Designing a minibinder against a DUF2511 domain-containing protein

The target is a DUF2511 domain-containing protein from Pseudomonadota, and the sequence used here may be one domain of it. The binder is a small helical protein of 66 residues.

Target sequence: MSTKRFCISFLVCLLSACGAAGTEVSSDQFGKRWPFTVQKGIVDCKPPQSAIFITNGKSYQLNGSAMSAGYPPIDPIWRDNPEIPGTKISLGEMIRLAREHCRK

Starting binder sequence: DEDIDEDIIEDIEDMIWSLIKGSGKDPELAEKAAKKMIKEFAKDNPKAVDVAKELFKKFIKIIEKN

Predicted structure:
């Protein structure tokens, strides 16, 4: 066995990571409806009703329940709405996706 | 109010929270943003649209009085 022709490349088969809780979301998926200044993250829900967005090792509040639970404010990563200057892009779709993880 | 699931009412309350926070508590900006949020909400919740409109109007009026 002088050659190192090792099983032809099964190394690619191990790319999938086991699932983290929540739903992975990204700017590419949502386009203009994407409300965050970062490109991706995970929306999740901590019982009973705390909607959060997880990115860069931080869990940001998406609703009042998460704010009361002490999650950091979304404001630093919340996009401005170009159609209505002075407002932010709606969090509604992200909140709805997050809250599904507290619904059974 | 008759067949509106409590989960949907909580979703509306969350939308109002985010609306008020995202508009800087300016009632004219909040009203413009609310129309857009309610339009998106209506796609998945056609029976709850009237409740959502009523709750948004109530909270925007509270902002106007302050």
């Amino acid at each position: 066995m002088s050659t190192k022709r090792f099983c032809i490349s099964f190394l690619v088969c191990l790319l999938s990571a086991c699932g983290a809780a929540g739903t992975e979301v990204s700017s590419d998926q949502f386009g203009k409806r994407w409300p965050f200044t970062v490109q991706k993250g995970i929306v999740d829900c901590k019982p009973p009703q705390s909607a959060i967005f997880i990115t860069n090792g931080k869990s940001y509040q998406l609703n009042g329940s998460a704010m009361s639970a002490g999650y950091p404010p979304i404001d630093p990563i919340w996009r401005d709405n170009p159609e209505i200057p002075g407002t932010k892009i709606s969090l509604g779709e992200m909140i709805r996706l997050a809250r599904e993880h507290c619904r059974k | 109010d008759e067949d509106i699931d409590e989960d949907i009412i909580e979703d509306i309350e969350d939308m109002i929270w985010s609306l008020i926070k995202g508009s800087g508590k300016d009632p004219e900006l909040a009203e413009k943003a609310a129309k857009k949020m309610i339009k998106e909400f209506a796609k998945d919740n056609p029976k709850a649209v009237d409740v959502a409109k009523e709750l948004f109007k109530k909270f925007i009026k509270i902002i106007e009085k302050n």

Everything below is computed, not measured: a structure prediction model supplies the poses, and each change in binding is that model's judgement of the variant's interface. Whether any of these designs binds in reality is unknown.

In the starting design, the binder's first helix does most of the work. Its acidic residues D7, D10's neighbor E10, D11 and D14 face a row of target arginines, with D7 and D11 forming salt bridges to R103 and E10, D11 and D14 forming them to R99. Further along, binder W17 lies against target Q61, L62, N63, G64 and M67, and S18 touches L91. At the end of this helix, K21 pairs with target D75 and lies against W78, while the backbone of G22 hydrogen-bonds to the backbone of K88. The second helix adds L29 against G86 and T87, K32 against I84, and salt bridges from K36 to E83 and from D44 to R96. Each candidate below is compared with the template, meaning the best design at that point.

The first candidate carries one change, G22D. Predicted affinity is lower, and the template stays as it is. In the template, binder G22 makes a backbone-to-backbone hydrogen bond with target K88. The model does not place D22 reliably, so its contacts cannot be read. A negative charge near a lysine might sound attractive, but the likelier lesson is that this tight spot suits a residue with no side chain.

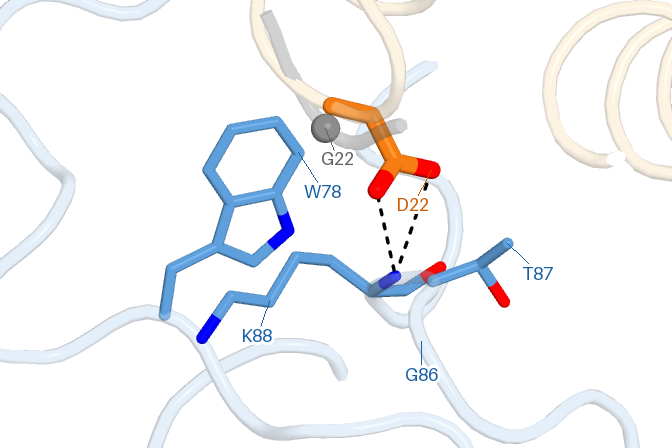
Close-up of G22D, with the old side chain in gray, the new one in orange and target residues W78, G86, T87 and K88 in blue. Only one of the repeated predictions is pictured each time, with dashes for its possible hydrogen bonds; only those that persist from model to model count as bonds in the text.

The next candidate makes a single change at the neighboring position, K21Q. It is favored by the calculation and becomes the template. Binder K21 had a salt bridge to target D75 and lay against W78; Q21 keeps only the contact with W78. Nearby, D14 now touches R99 and M15 touches R96, while W17 loses L62. These contacts do not clearly explain the gain, but they do show that the salt bridge to D75 is dispensable in the model.

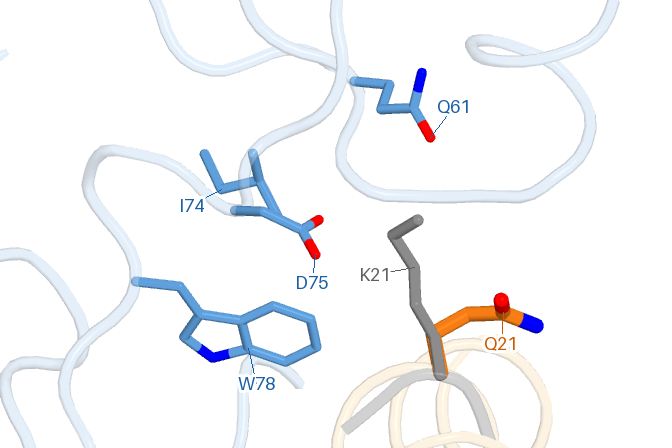
Close-up of K21Q, with target residues Q61, I74, D75 and W78.

Two changes come together in the following candidate, M15I and S18A. The modelled interaction gets stronger, and both are carried forward. Binder M15 touched target G92 and R96; I15 keeps G92 and meets I95 instead of R96. A18 stays against L91, as S18 did. Both changes place a nonpolar side chain beside a nonpolar target residue, which probably helps, though the pair cannot be separated. Binder E10 also gains a salt bridge to R103.

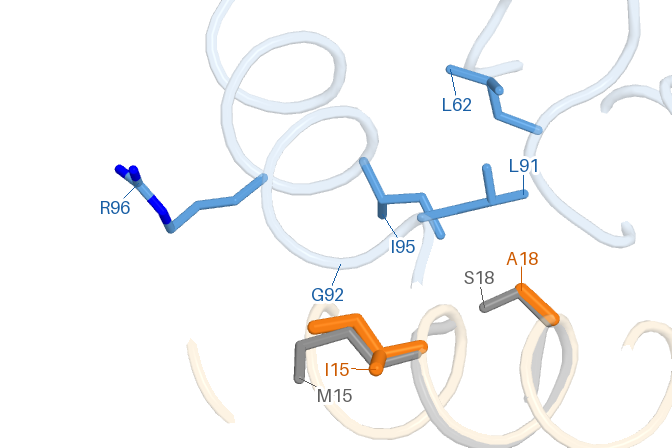
Close-up of M15I and S18A, with target residues L62, L91, G92, I95 and R96.

Now consider E10D with I15V. The predicted effect is negative, so the template is kept. Binder E10 bridges both R99 and R103 of the target, whereas D10 holds only R99. V15 still touches G92 and I95, as I15 did. The shorter acid at position 10 may reach less well, and valine offers a little less nonpolar surface, but the two effects are not isolated.

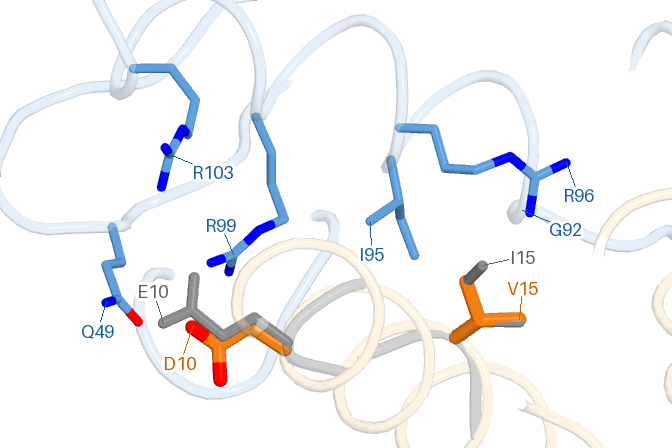
Close-up of I15V and E10D, with target residues Q49, G92, I95, R96, R99 and R103.

A triple candidate combines D7W, L29K and K36R. Predicted affinity falls, and the template is unchanged. Binder D7 had a salt bridge to target R103 and a hydrogen bond to it through its own backbone. W7 gives up both and spreads over Q49, R99, C102 and R103. K29 keeps T87 but loses G86, and R36 preserves the salt bridge to E83. E10 also loses R103. Exchanging negative charge for aromatic bulk beside an arginine is a plausible part of the cost.

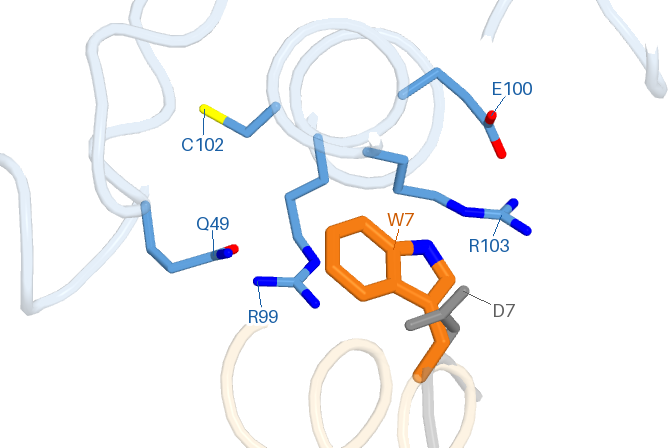
Close-up of D7W, with target residues Q49, R99, E100, C102 and R103.

The next candidate alters two acids on the first helix, D7T and E10V. It is disfavored by the calculation and is not carried forward. T7 still touches target R103 but has neither the salt bridge nor the backbone hydrogen bond of D7. V10 is only marginally near R99, where E10 had bridged R99 and R103. Binder D11 shifts its salt bridge from R99 to R96, and D14 no longer lies against R99. Losing two negative charges opposite arginines probably weakens the modelled interface.

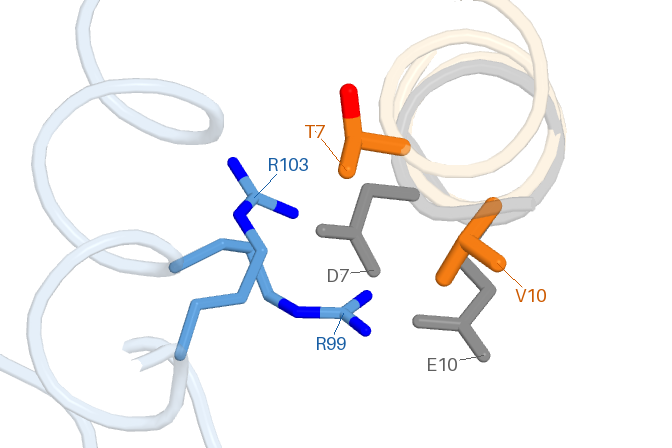
Close-up of D7T and E10V, with target residues R99 and R103.

Here D7G is paired with L29I. The modelled interaction gets weaker, and the template holds. G7 has no side chain to pair with target R103 and scarcely contacts it. On the second helix, I29 keeps G86 but loses the T87 contact that L29 had. Binder D11 gains a salt bridge to R96, evidently not enough to compensate. The missing charge at position 7 is a likely contributor, but the change at 29 may matter too.

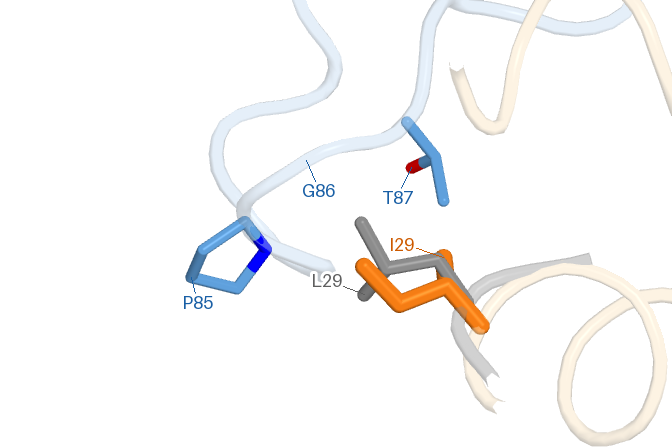
Close-up of L29I, with target residues P85, G86 and T87.

Another candidate joins D11W with A33M. Predicted affinity is lower again, and neither change is kept. Binder D11 bridges target R99 and R103 but also sits near the like-charged E100. W11 lies against I95, R96 and R99, and its side chain hydrogen-bonds to the backbone of G92. M33 reaches T87. Against these gains, E10 loses its salt bridge to R103, D7 its backbone hydrogen bond to R103, and I15 its contact with I95. More contact at the changed positions may simply not repay what the neighbors lose.

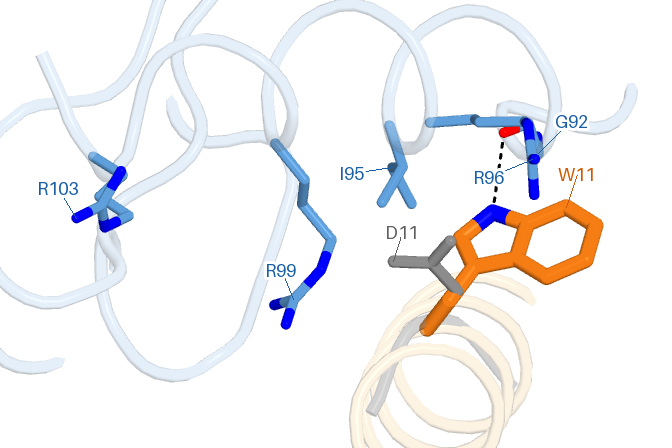
Close-up of D11W, with target residues G92, I95, R96, R99 and R103.

Three positions change at once in A18S, G22P and L29F. The predicted effect is strongly negative, and the template remains. In the template, A18 touches target L91, G22 shares its backbone hydrogen bond with K88, and L29 lies against G86 and T87. None of the three replacements is placed reliably, so new contacts cannot be described. Proline lacks the backbone N–H that other residues have, which may hurt at position 22, but no single change can be blamed.

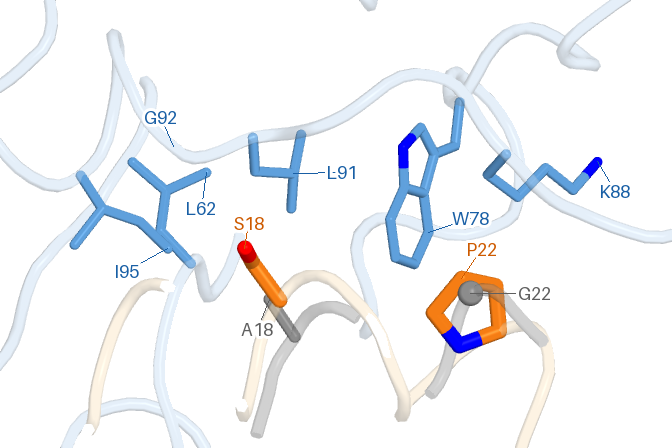
Close-up of G22P and A18S, with the candidate laid onto the template's pose and target residues L62, W78, K88, L91, G92 and I95.

The following candidate reshapes the middle of the first helix with W17F and A18V. It is disfavored, and the template stays. Binder W17 touches target N63, G64 and M67; F17 keeps only G64. V18 does gain ground, reaching N63, W78 and I95 as well as L91, but Q21 loses W78 and E10 loses R103. The smaller aromatic ring at 17 probably covers too little of the target.

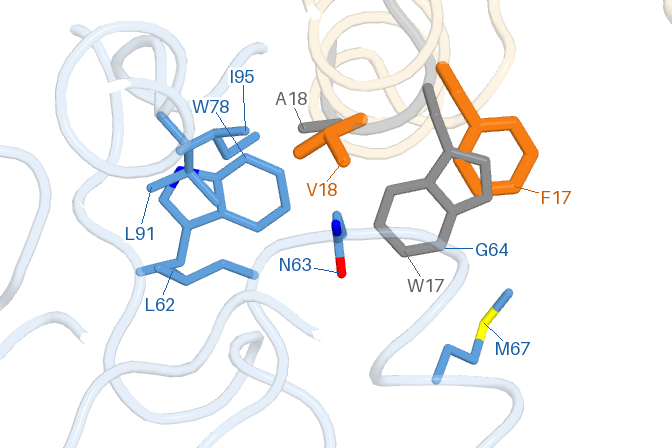
Close-up of A18V and W17F, with target residues L62, N63, G64, M67, W78, L91 and I95.

E2N and E10P are tried together next. Predicted affinity drops, and the template is retained. Position 2 has no steady contact with the target before or after. P10 loses the salt bridges from E10 to target R99 and R103, and D7 loses its side-chain contacts with R103 too. Loss of charge, and perhaps the strain proline puts on a helix, would fit the result.

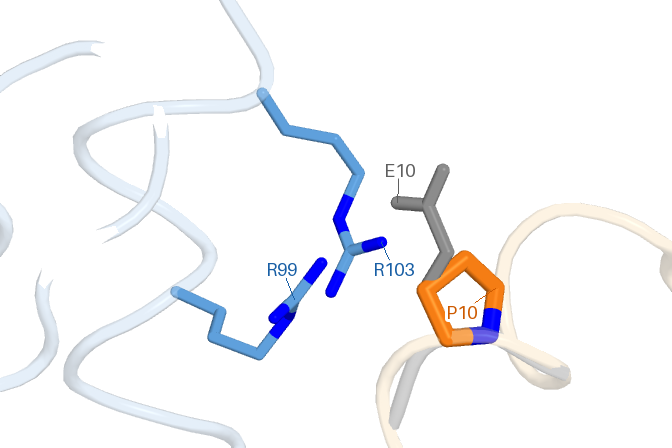
Close-up of E10P, with target residues R99 and R103.

A further triple candidate contains D11T, M37E and D44Q. Predicted affinity rises, and all three changes enter the template. T11 gives up the salt bridges of D11 to target R99 and R103, but touches R96 and R99, hydrogen-bonds to R99, and no longer puts a negative charge near E100. E37 gains a hydrogen bond to S90, and Q44 gains one to R96; neither position had a steady contact in the template. W17 regains L62, while E10 and the backbone of D7 lose R103. Relief from the repulsion at E100 may help, alongside the new polar contacts.

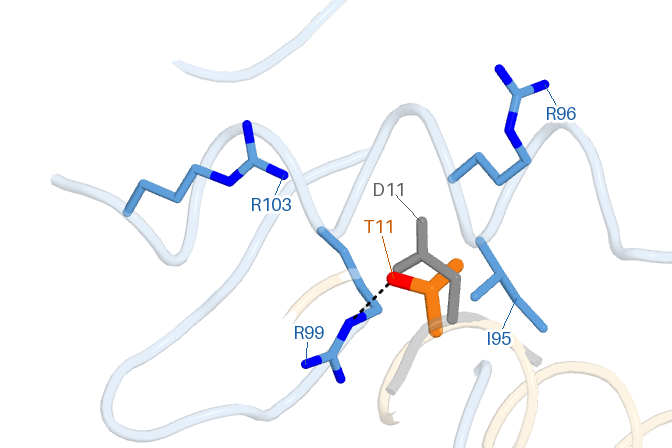
Close-up of D11T, with target residues I95, R96, R99 and R103.

Next come E10A, G22E and K32N. The modelled interaction gets much weaker, and the template is kept. A10 loses the salt bridge to target R99, and N32 loses I84. E22 keeps the backbone bond to K88 and even adds W78, S90 and the backbone of L91. Yet W17 loses L62, N63 and G64. A side chain at position 22 may be crowding the neighborhood, though the other two losses could contribute.

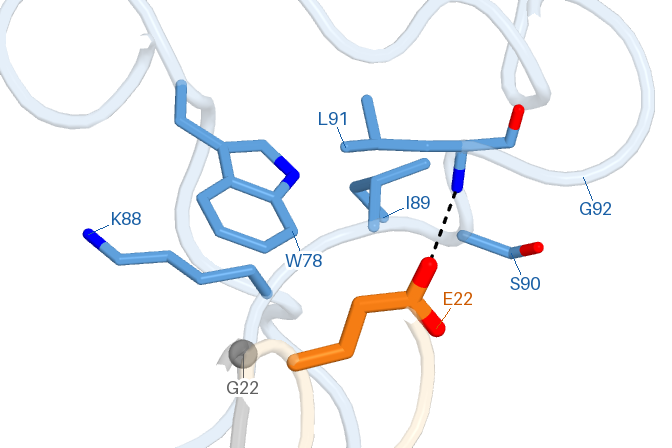
Close-up of G22E, with target residues W78, K88, I89, S90, L91 and G92.

This candidate combines D7E, D14W and E37M. It is heavily disfavored, and nothing is carried forward. In the template, D7 bridges target R103, D14 bridges R99 and hydrogen-bonds to N63, and E37 hydrogen-bonds to S90. The model gives no reliable placement for any replacement. W14 cannot supply the negative charge of D14, a likely problem, but the three changes remain entangled.

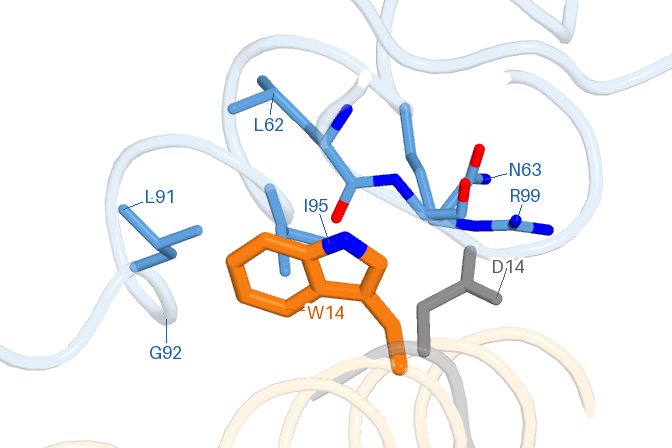
Close-up of D14W, with the candidate laid onto the template's pose and target residues L62, N63, L91, G92, I95 and R99.

D7G returns, now with T11V and L29V. The predicted effect is negative, and the template stands. G7 loses the salt bridge to target R103. V11 still touches R96 and R99 but cannot keep the side-chain hydrogen bond T11 makes to R99. V29 keeps G86 and loses T87. Some neighbors gain contacts, including D14 with I95 and W17 with Q61, while I15 loses I95 and K32 loses I84. The lost charge and polarity beside the arginines probably outweigh the gains.

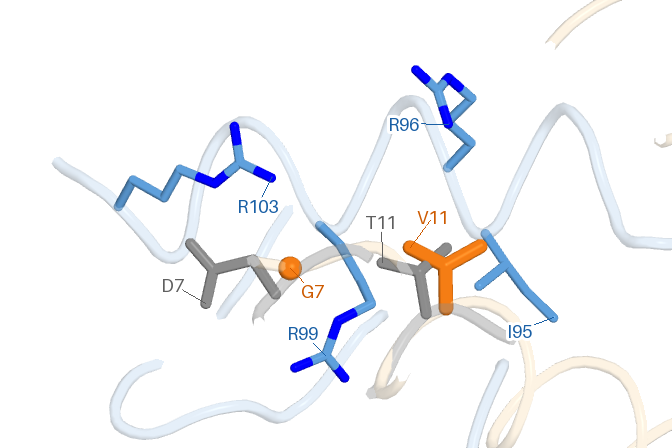
Close-up of T11V and D7G, with target residues I95, R96, R99 and R103.

The next pair is T11I and D14E. Predicted affinity is lower, and the template is unchanged. I11 touches target R96 and R99 but loses the hydrogen bond to R99. E14 keeps every listed contact of D14: N63, and R99 with its salt bridge. W17 loses L62. The loss of a polar group at position 11 is one reasonable explanation, though the longer acid at 14 is not cleared.

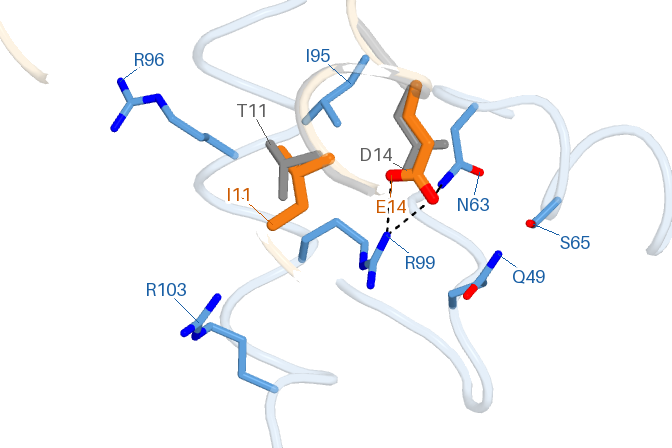
Close-up of D14E and T11I, with target residues Q49, N63, S65, I95, R96, R99 and R103.

On the second helix, K36V is combined with F41I. The calculation favors this candidate, which becomes the template. V36 gives up the salt bridge from K36 to target E83 and comes only marginally near I84. I41 has a similarly faint contact with R96, where F41 had nothing steady. The contacts do not explain the improvement; they suggest only that the bridge to E83 is not essential in the model.

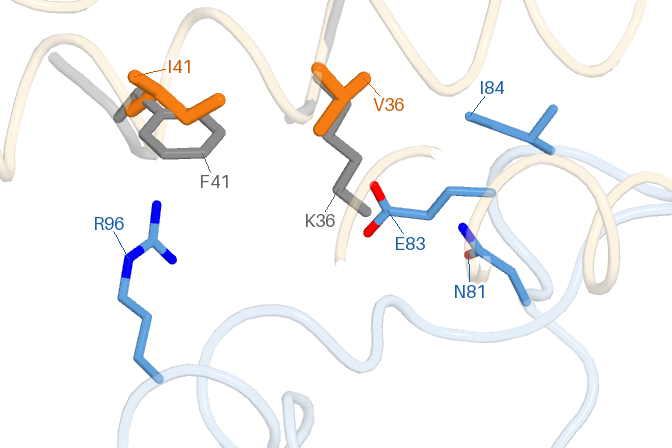
Close-up of K36V and F41I, with target residues N81, E83, I84 and R96.

Another candidate brings D5S and E40D. Predicted affinity is essentially unchanged, so the template is kept. Position 5 has no steady target contact either way. D40 preserves the salt bridge from E40 to target R33 and is no longer flagged as close to the like-charged E93. With the main contact intact, a near-neutral result is unsurprising.

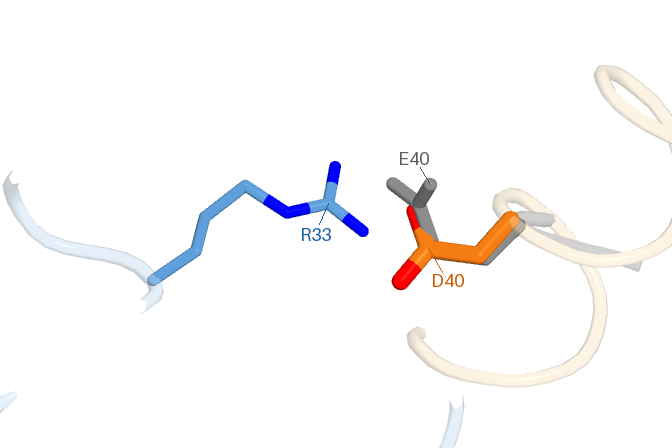
Close-up of E40D, with target residue R33.

The overall best design is therefore the template that includes K36V and F41I, and its predicted affinity is far higher than that of the starting design.

Final binder sequence: DEDIDEDIIETIEDIIWALIQGSGKDPELAEKAAKVEIKEIAKQNPKAVDVAKELFKKFIKIIEKN

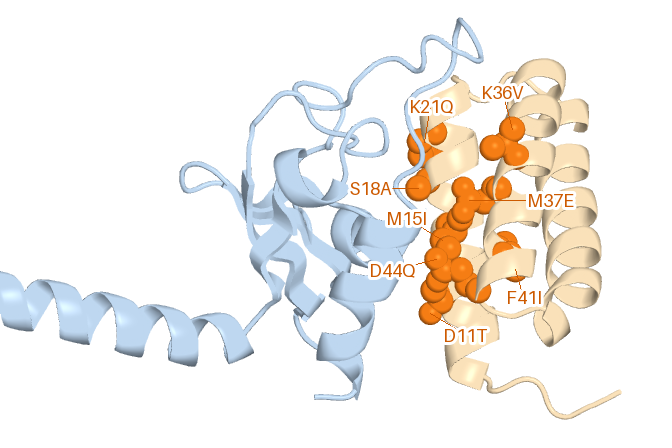
The whole final complex, with the target in pale blue, the binder in pale orange and the side chains that differ from the start shown as orange spheres.

What does this target want from a binder? The predictions favor a first helix with acids facing target R99 and R103. Binder D7, E10 and D14 fill that role, and every candidate altering any of them scores lower, including those with a different acid, though always alongside other changes. Position 11 is different: threonine is favored over aspartate as part of a triple change, while tryptophan, valine and isoleucine all appear in disfavored candidates. A small polar residue there, able to hydrogen-bond to R99 without adding charge near E100, looks like the safer choice.

Further along, the predictions favor nonpolar side chains of fitted size: I15 near G92 and I95, W17 over L62, N63, G64 and M67, A18 against L91, and L29 against G86 and T87. Replacements tried for these residues in later templates are all disfavored, but never in isolation. G22 is best left alone: aspartate fails there as a single change, and proline and glutamate appear in strongly disfavored combinations. Q21 beside W78 is the one favored single change.

At the edges, E37 near S90 and Q44 near R96 come with a favored combination, and either acid at position 40 can reach R33. Avoid removing negative charge opposite the arginines, adding a side chain at G22, or assuming that every salt bridge is worth keeping: those to D75 and E83 are both given up in favored candidates.